# Editing an antibody Fv against bacterial argininosuccinate lyase

Target, bacterial argininosuccinate lyase (residues unprefixed): MRAIPALKGGLFVLLAISASAGPALAEDLTFTLNNATGAAVTEFYLSPANVDDWEENLLGNDALPAGTATDVTVADGRTTCLYDIKTVFKDGDEVDDRGIDLCQLGAYTIHE

Starting Fv (heavy chain H: and light chain L:, each numbered sequentially): VH: EVQLVESGGGLVQPGGSLRLSCAASGFTFGDYDMNWVRQAPGKGLEWVSYISPEGKRKYYADSVKGRFTISRDNAKNSLYLQMNSLRAEDTAVYYCARLTLYITPEKMFFLLDYWGQGTLVTVSS VL: DIVMTQSPLSLPVTPGEPASISCRSSQSLLHSNGNTLLDWYLQKPGQSPQLLIYLASNRFSGVPDRFSGSGSGTDFTLKISRVEAEDVGVYYCMQNYWDITFGQGTRLEIK

The two are predicted to dock like this:
Amino acid sequence: MRAIPALKGGLFVLLAISASAGPALAEDLTFTLNNATGAAVTEFYLSPANVDDWEENLLGNDALPAGTATDVTVADGRTTCLYDIKTVFKDGDEVDDRGIDLCQLGAYTIHE
Amino acid sequence: EVQLVESGGGLVQPGGSLRLSCAASGFTFGDYDMNWVRQAPGKGLEWVSYISPEGKRKYYADSVKGRFTISRDNAKNSLYLQMNSLRAEDTAVYYCARLTLYITPEKMFFLLDYWGQGTLVTVSS
Amino acid sequence: DIVMTQSPLSLPVTPGEPASISCRSSQSLLHSNGNTLLDWYLQKPGQSPQLLIYLASNRFSGVPDRFSGSGSGTDFTLKISRVEAEDVGVYYCMQNYWDITFGQGTRLEIK
Repeated sequence: MRAIPALKGGLFVLLAISASAGPALAEDLTFTLNNATGAAVTEFYLSPANVDDWEENLLGNDALPAGTATDVTVADGRTTCLYDIKTVFKDGDEVDDRGIDLCQLGAYTIHE
Repeated sequence: EVQLVESGGGLVQPGGSLRLSCAASGFTFGDYDMNWVRQAPGKGLEWVSYISPEGKRKYYADSVKGRFTISRDNAKNSLYLQMNSLRAEDTAVYYCARLTLYITPEKMFFLLDYWGQGTLVTVSS
Repeated sequence: DIVMTQSPLSLPVTPGEPASISCRSSQSLLHSNGNTLLDWYLQKPGQSPQLLIYLASNRFSGVPDRFSGSGSGTDFTLKISRVEAEDVGVYYCMQNYWDITFGQGTRLEIK
């Protein structure tokens, strides 16, 4: 199962494509990802809770510099709310955050 | 008032070692990212190293990687730079600088807003 | 690495006249969140650097309004509308998009 950031890369302005998915299967989960650390984030992953399957990097080829934010869309067709999160910094350092409820979350903040 | 005071500079021979300190006051030191920036005589500014608030993340410029180690002691409000295998090109004034997160209703961003006075390191060959 | 290139490297100015300093980055400093990650510093003779302009165009606290910054993407300008004697020093642009890197500096001096 793959999390698809709003279709992919710079083409996601076609949110209308994902909106054609029936509302009963998924409203796409969207949230603002904030980097409140002094280090750039190079990779960002989600996995449904209880599934240890880190699919594609949701930042694509873009970094998330210190003190910046980006919107993330989870369009995987699921109805589950609980996800595990893996954040990778520019030196390869990884941080996990488990059991995050993305259905109610308007923003997720990476902080120290 | 925010103050950063570097110390530990001096004259050292190539291949030698030196430890710089930066004493912080006027703010909660352990909440802030910290950096070392250096300036060779008559030259521009060069970033050297970064450390996160709890010391878990550390980064180095390629020119010093493997030779320099940044550290901090939050209980003593102190930042350190251990410099080993020193070379003539390491001759510079070394500044500690605070990297501060600013949050407004519209934006979030980091600034190097406060700098110390610097300490001179001279590596003579 | 992002290379920051300033011009001119030396800038003699008559007091009361305007000055303009250019900075170019090897890649865009505009992030998709709308922030342009470009700051300007002044190092006065014998002093440590001090922040002047942040996010390309915003004056830091206490900076006189004769200083202004502009630009986006890769080309940036710092302007001083009327140079005063206290403005002497070396001006640096800096990016914090990935790693911190500085331009080479522009030395402003009174002629």

All complexes here are modelled, and the binding outcomes drawn from them are predictions rather than measurements.

## Trial 1. H:M108→Y / L:N96→Y

H:M108, in CDR-H3, lies against N34, A36, G67 and T68, while L:N96, in CDR-L3, only grazes P65. Consider replacing both with tyrosine. Relative to the running best, here the starting design, predicted affinity is sharply lowered. The variant has no reliable placement, and this trial cannot separate the edits.

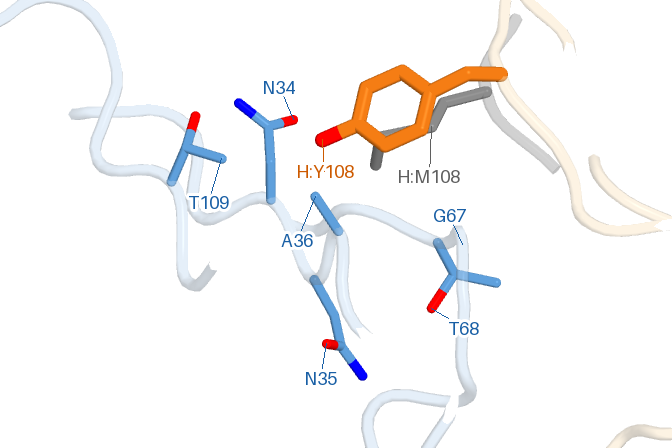
H:M108→Y overlaid on the earlier pose near N34, A36, G67 and T68, with the old side chain gray, the new orange and target residues blue. In every panel, a dashed line is a polar contact in that particular model; the text counts only contacts that most of the models share.

## Trial 2. H:M108→Y

The same methionine is now replaced alone. Applied to this binder, the edit is predicted to be highly detrimental. Again no dependable pose emerges, so this edit suffices for a large loss. A rigid ring probably fits poorly where methionine can bend.

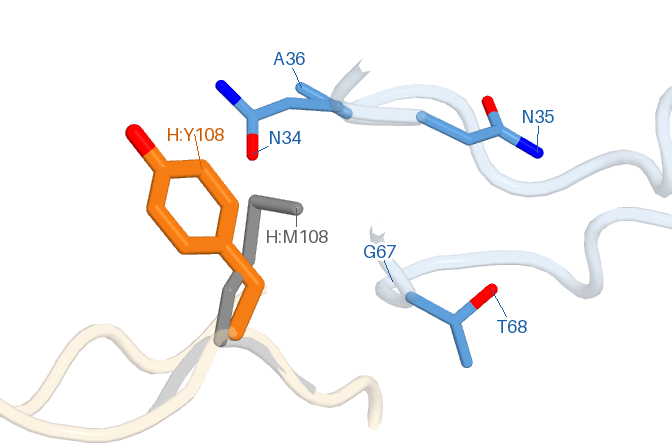
H:M108→Y overlaid on the earlier pose beside N34, A36, G67 and T68.

## Trial 3. H:L99→I

H:L99, in CDR-H3, brushes G38. With the running best as the baseline, isoleucine keeps predicted affinity about level and is not adopted. It makes no steady target contact, and the pose shifts, with H:S52 gaining a hydrogen bond to E112 as H:P53 leaves it. These exchanges may cancel.

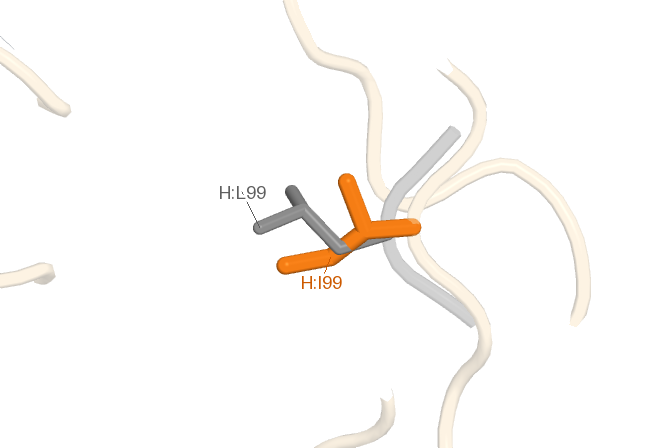
H:L99→I, with the old binder overlaid on the new pose and no target residue near enough to draw.

## Trial 4. H:F109→N

H:F109, in CDR-H3, has marginal contact with G67. If the edit goes ahead, the running best is expected to be roughly matched, so phenylalanine stays. Asparagine forms a backbone-to-backbone hydrogen bond with G67, and CDR-L1 gains others, without evident benefit. The ring seems dispensable.

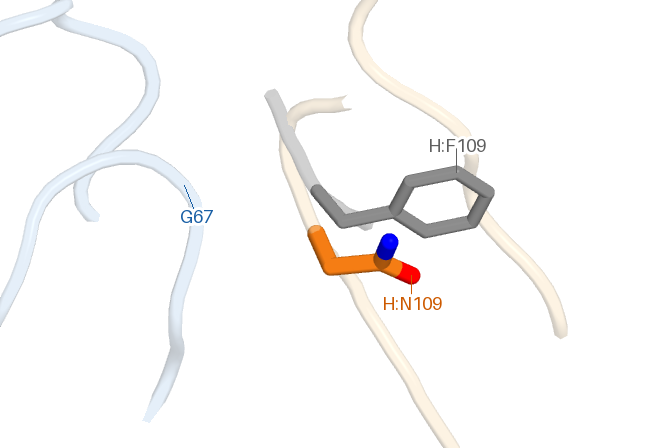
H:F109→N beside G67.

## Trial 5. H:R57→N

H:R57, in CDR-H2, rests against F89 and forms a salt bridge with E112. Of the running best and the asparagine variant, the better predicted binder is the running best. The variant cannot be placed reliably. Asparagine lacks both arginine's reach and its charge, which likely matter at this acidic patch.

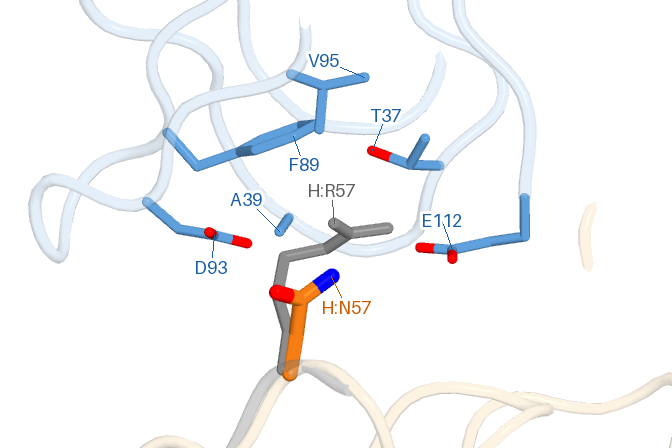
H:R57→N overlaid on the earlier pose near F89, D93 and E112.

## Trial 6. L:H31→F

L:H31, in CDR-L1, contacts P65 and T68. For binding to the target, phenylalanine is computed to be beneficial, and the variant becomes the running best. The ring keeps those contacts and adds L64, suggesting that this surface prefers a hydrophobic partner. Elsewhere, E112 exchanges its salt bridge with H:R57 for hydrogen bonds with H:S52 and H:E54.

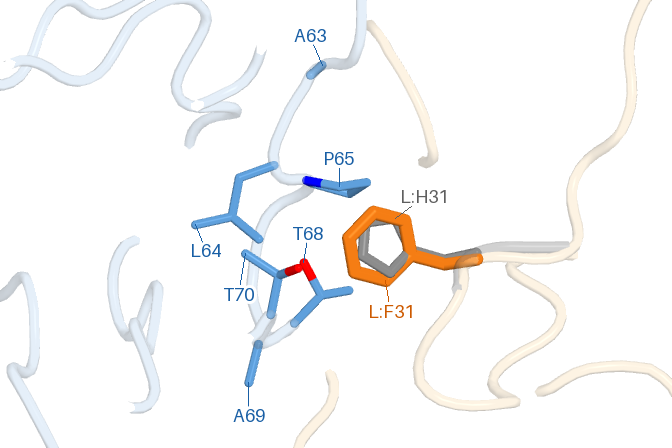
L:H31→F near L64, P65 and T68, with the old binder overlaid on the new pose.

## Trial 7. H:S52→I / L:N33→R

H:S52, in CDR-H2, now hydrogen-bonds to E112, and L:N33, in CDR-L1, skims T68 and A69. Consider the edits together. Predicted affinity is lowered relative to the running best. Arginine touches A69 and gains a hydrogen bond to T32 and a salt bridge with D71, but isoleucine meets E112 without a hydrogen bond. A nonpolar group against a carboxylate may be costly, though neither edit is isolated.

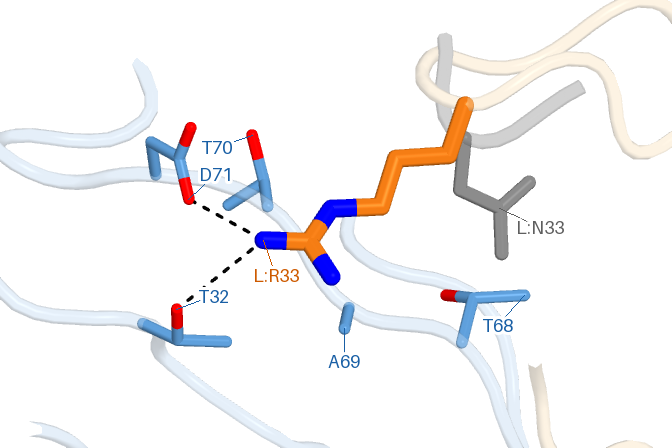
L:N33→R near T32, A69 and D71.

## Trial 8. H:M108→F

In the running best, H:M108 contacts G67 and T68. Phenylalanine is predicted to be detrimental to binding, although it also reaches N34, N35 and A69. The added contacts do not explain the loss. Taken with tyrosine, the result suggests that an aromatic ring is the wrong shape here.

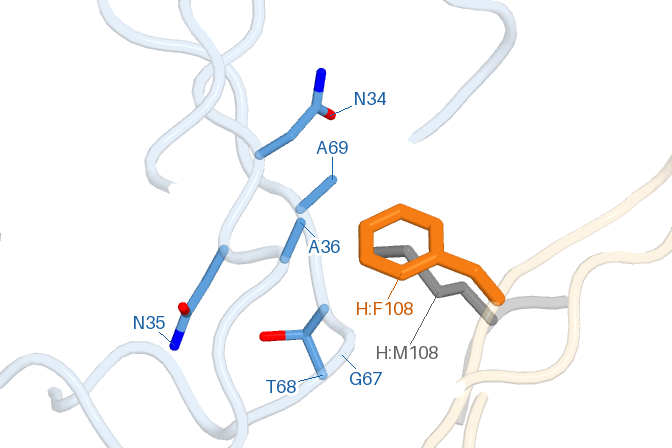
H:M108→F among N34, N35, G67, T68 and A69.

## Trial 9. L:N33→D

L:N33 still sits at the fringe of T68 and A69. With the running best as the baseline, aspartate raises predicted affinity and is carried forward. It settles against T68 and hydrogen-bonds to the A69 backbone, plausibly because a short carboxylate is a strong acceptor. H:R57 also regains its salt bridge with E112, so the benefit may not be wholly local.

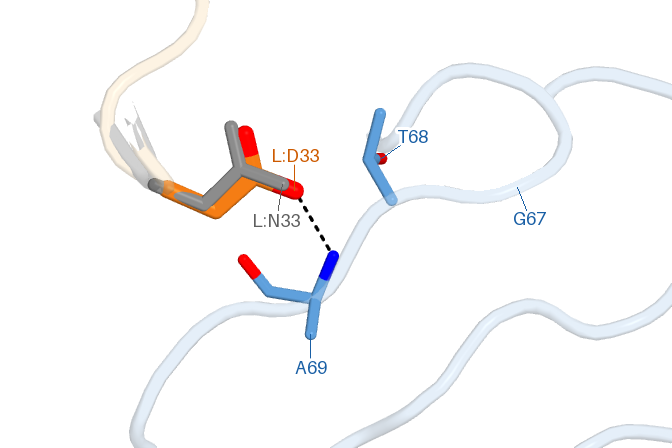
L:N33→D beside G67, T68 and A69.

## Trial 10. H:R57→L

H:R57 now lies against F89 and D93 and forms salt bridges with D93 and E112. If leucine takes its place, the running best is expected to remain by far the better binder. No trustworthy pose is found. Leucine could suit F89 but cannot pair with carboxylates, so both replacements point to a need for a long, positive side chain.

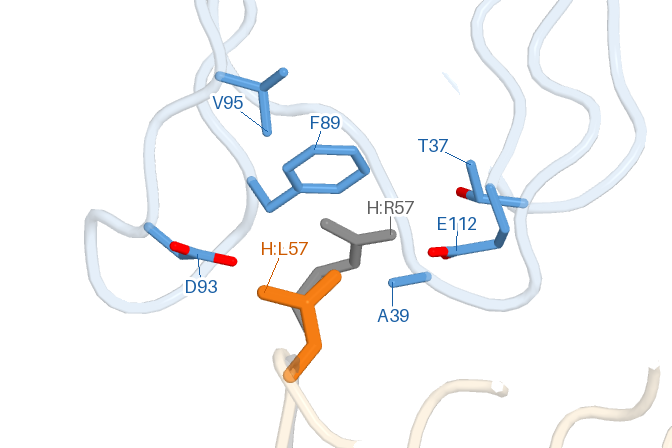
H:R57→L overlaid on the earlier pose near F89, D93 and E112.

## Trial 11. L:N35→Q / L:Y97→W

L:N35, in CDR-L1, only just reaches G67 and T68, while L:Y97, in CDR-L3, contacts P65. Of the running best and this variant, the better predicted binder is the variant, and both edits are kept. Glutamine hydrogen-bonds to the G67 backbone. Tryptophan retains P65 and adds contact and a hydrogen bond with D62. Greater reach may help at both sites, but the credit cannot be divided.

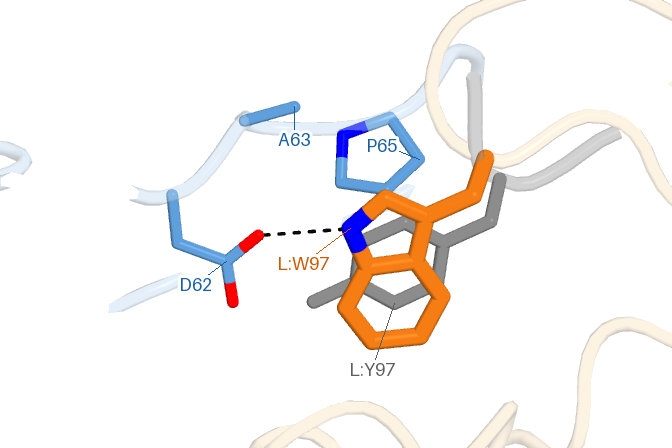
L:Y97→W near D62, A63 and P65, with the old binder overlaid on the new pose.

## Trial 12. L:W98→Y

L:W98, in CDR-L3, covers T42, D62 and A63. For binding, tyrosine is computed to be largely inconsequential, and tryptophan stays. Tyrosine keeps only A63 but gains a backbone hydrogen bond with K90, which may compensate.

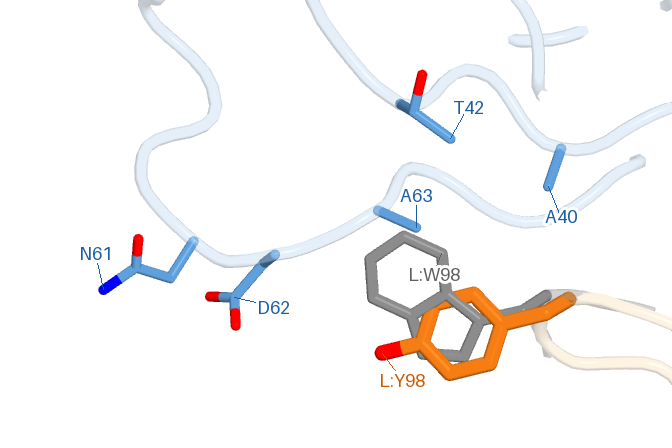
L:W98→Y near T42, D62 and A63.

## Trial 13. H:T100→Y

H:T100, in CDR-H3, touches A3 near the target's N-terminus. Consider tyrosine here. Predicted affinity falls far below that of the running best. The ring finds no lasting target contact, while H:L99 loses G38 and L:F31 loses T70. Its bulk may disturb the seating of the loop.

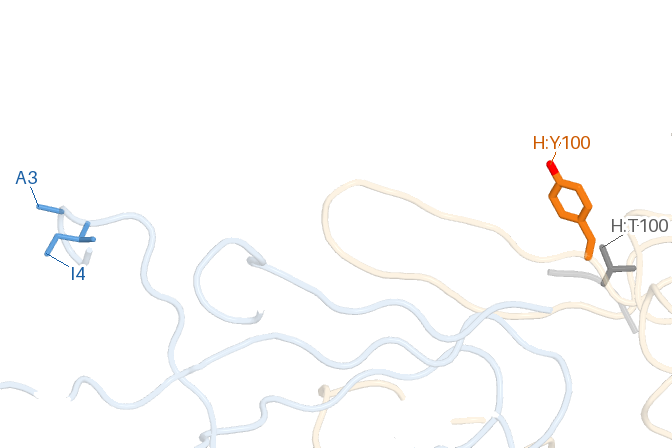
H:T100→Y near A3 and I4.

## Trial 14. L:F31→D

L:F31 now spans L64, P65, T68 and T70. Applied to this binder, aspartate is predicted to be strongly detrimental. Only the T68 contact survives. A small charged group presumably cannot cover the nonpolar L64 and P65, although aspartate suits nearby position L:33.

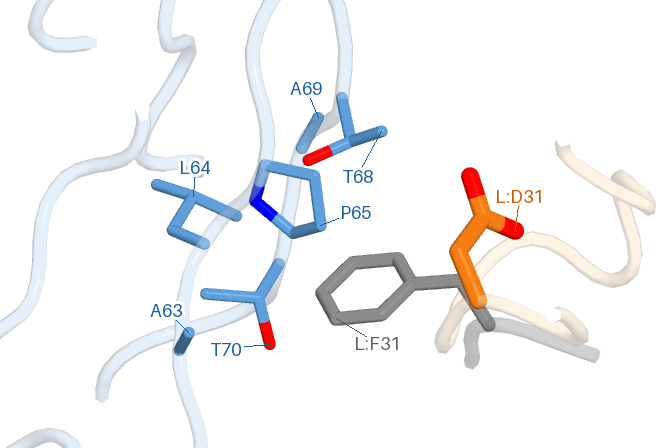
L:F31→D near L64, P65, T68 and T70.

## Trial 15. H:Y59→F / L:F31→M

H:Y59, in CDR-H2, contacts A39 and K90 and hydrogen-bonds to D93, while L:F31 covers the patch around P65. Against the running best, the pair greatly lowers predicted affinity. The pose shifts, H:F59 touches D91 but loses the D93 hydrogen bond, and L:M31 gives up L64 and T70. Either loss could be responsible.

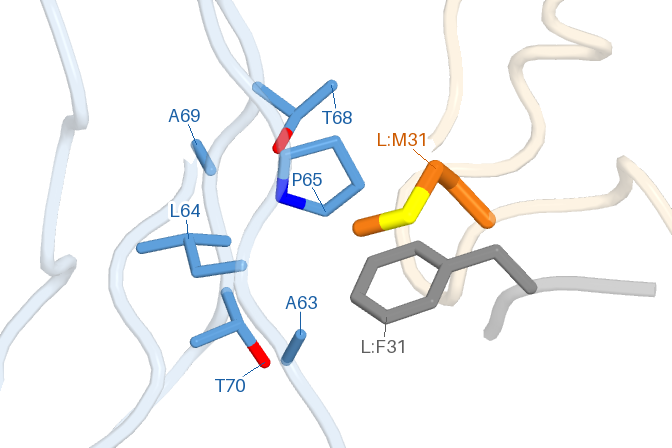
L:F31→M near L64, P65, T68 and T70.

## Trial 16. H:F110→Y

H:F110, in CDR-H3, nestles among A36, T37, G38, A66 and G67. If the edit goes ahead, the running best is expected to be much the better binder. Tyrosine keeps these contacts and adds backbone hydrogen bonds with A36, T37 and G38, so the local contacts do not explain the loss. Burying a hydroxyl may cost more than those bonds repay.

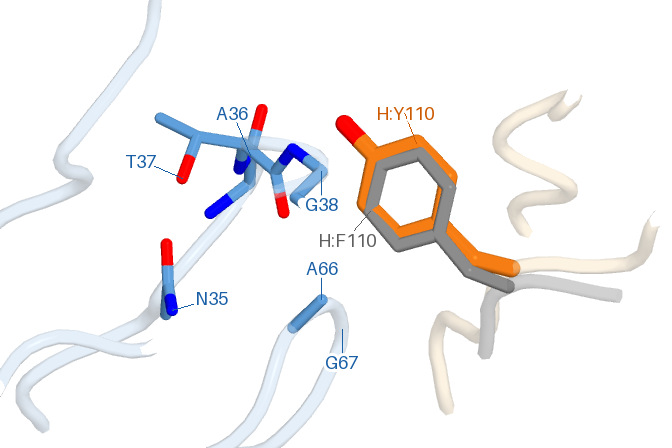
H:F110→Y among A36, T37, G38, A66 and G67.

## The final design and what the target favors

The best design overall comes from trial 11 and carries L:H31→F / L:N33→D / L:N35→Q / L:Y97→W. It is predicted to bind far better than the start, with a well-defined interface.

Final Fv: VH: EVQLVESGGGLVQPGGSLRLSCAASGFTFGDYDMNWVRQAPGKGLEWVSYISPEGKRKYYADSVKGRFTISRDNAKNSLYLQMNSLRAEDTAVYYCARLTLYITPEKMFFLLDYWGQGTLVTVSS VL: DIVMTQSPLSLPVTPGEPASISCRSSQSLLFSDGQTLLDWYLQKPGQSPQLLIYLASNRFSGVPDRFSGSGSGTDFTLKISRVEAEDVGVYYCMQNWWDITFGQGTRLEIK

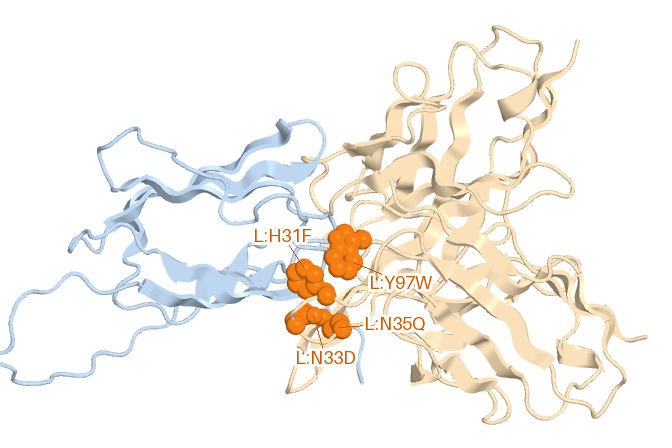
The final complex, with the target pale blue, the binder pale orange and the changed side chains as orange spheres.

The predictions favor close light-chain coverage of the target from D62 to T70: a hydrophobic ring at L:31 over L64 and P65, and aspartate at L:33 toward the A69 backbone. L:Q35 and L:W97, reaching G67 and D62, are favored as a pair. L:98 accepts tryptophan or tyrosine.

In the heavy chain, they favor a long cation at H:57 facing E112, flexible methionine at H:108, and phenylalanine at H:110 between the A36 and G67 loops. Threonine is preferred to tyrosine at H:100, where CDR-H3 meets the target's N-terminus, while H:99 and H:109 tolerate the edits tried.

The models argue against rings at H:108, neutral replacements at H:57, an acid at L:31 and a hydroxyl at H:110. Additional contacts or hydrogen bonds do not by themselves ensure better predicted binding.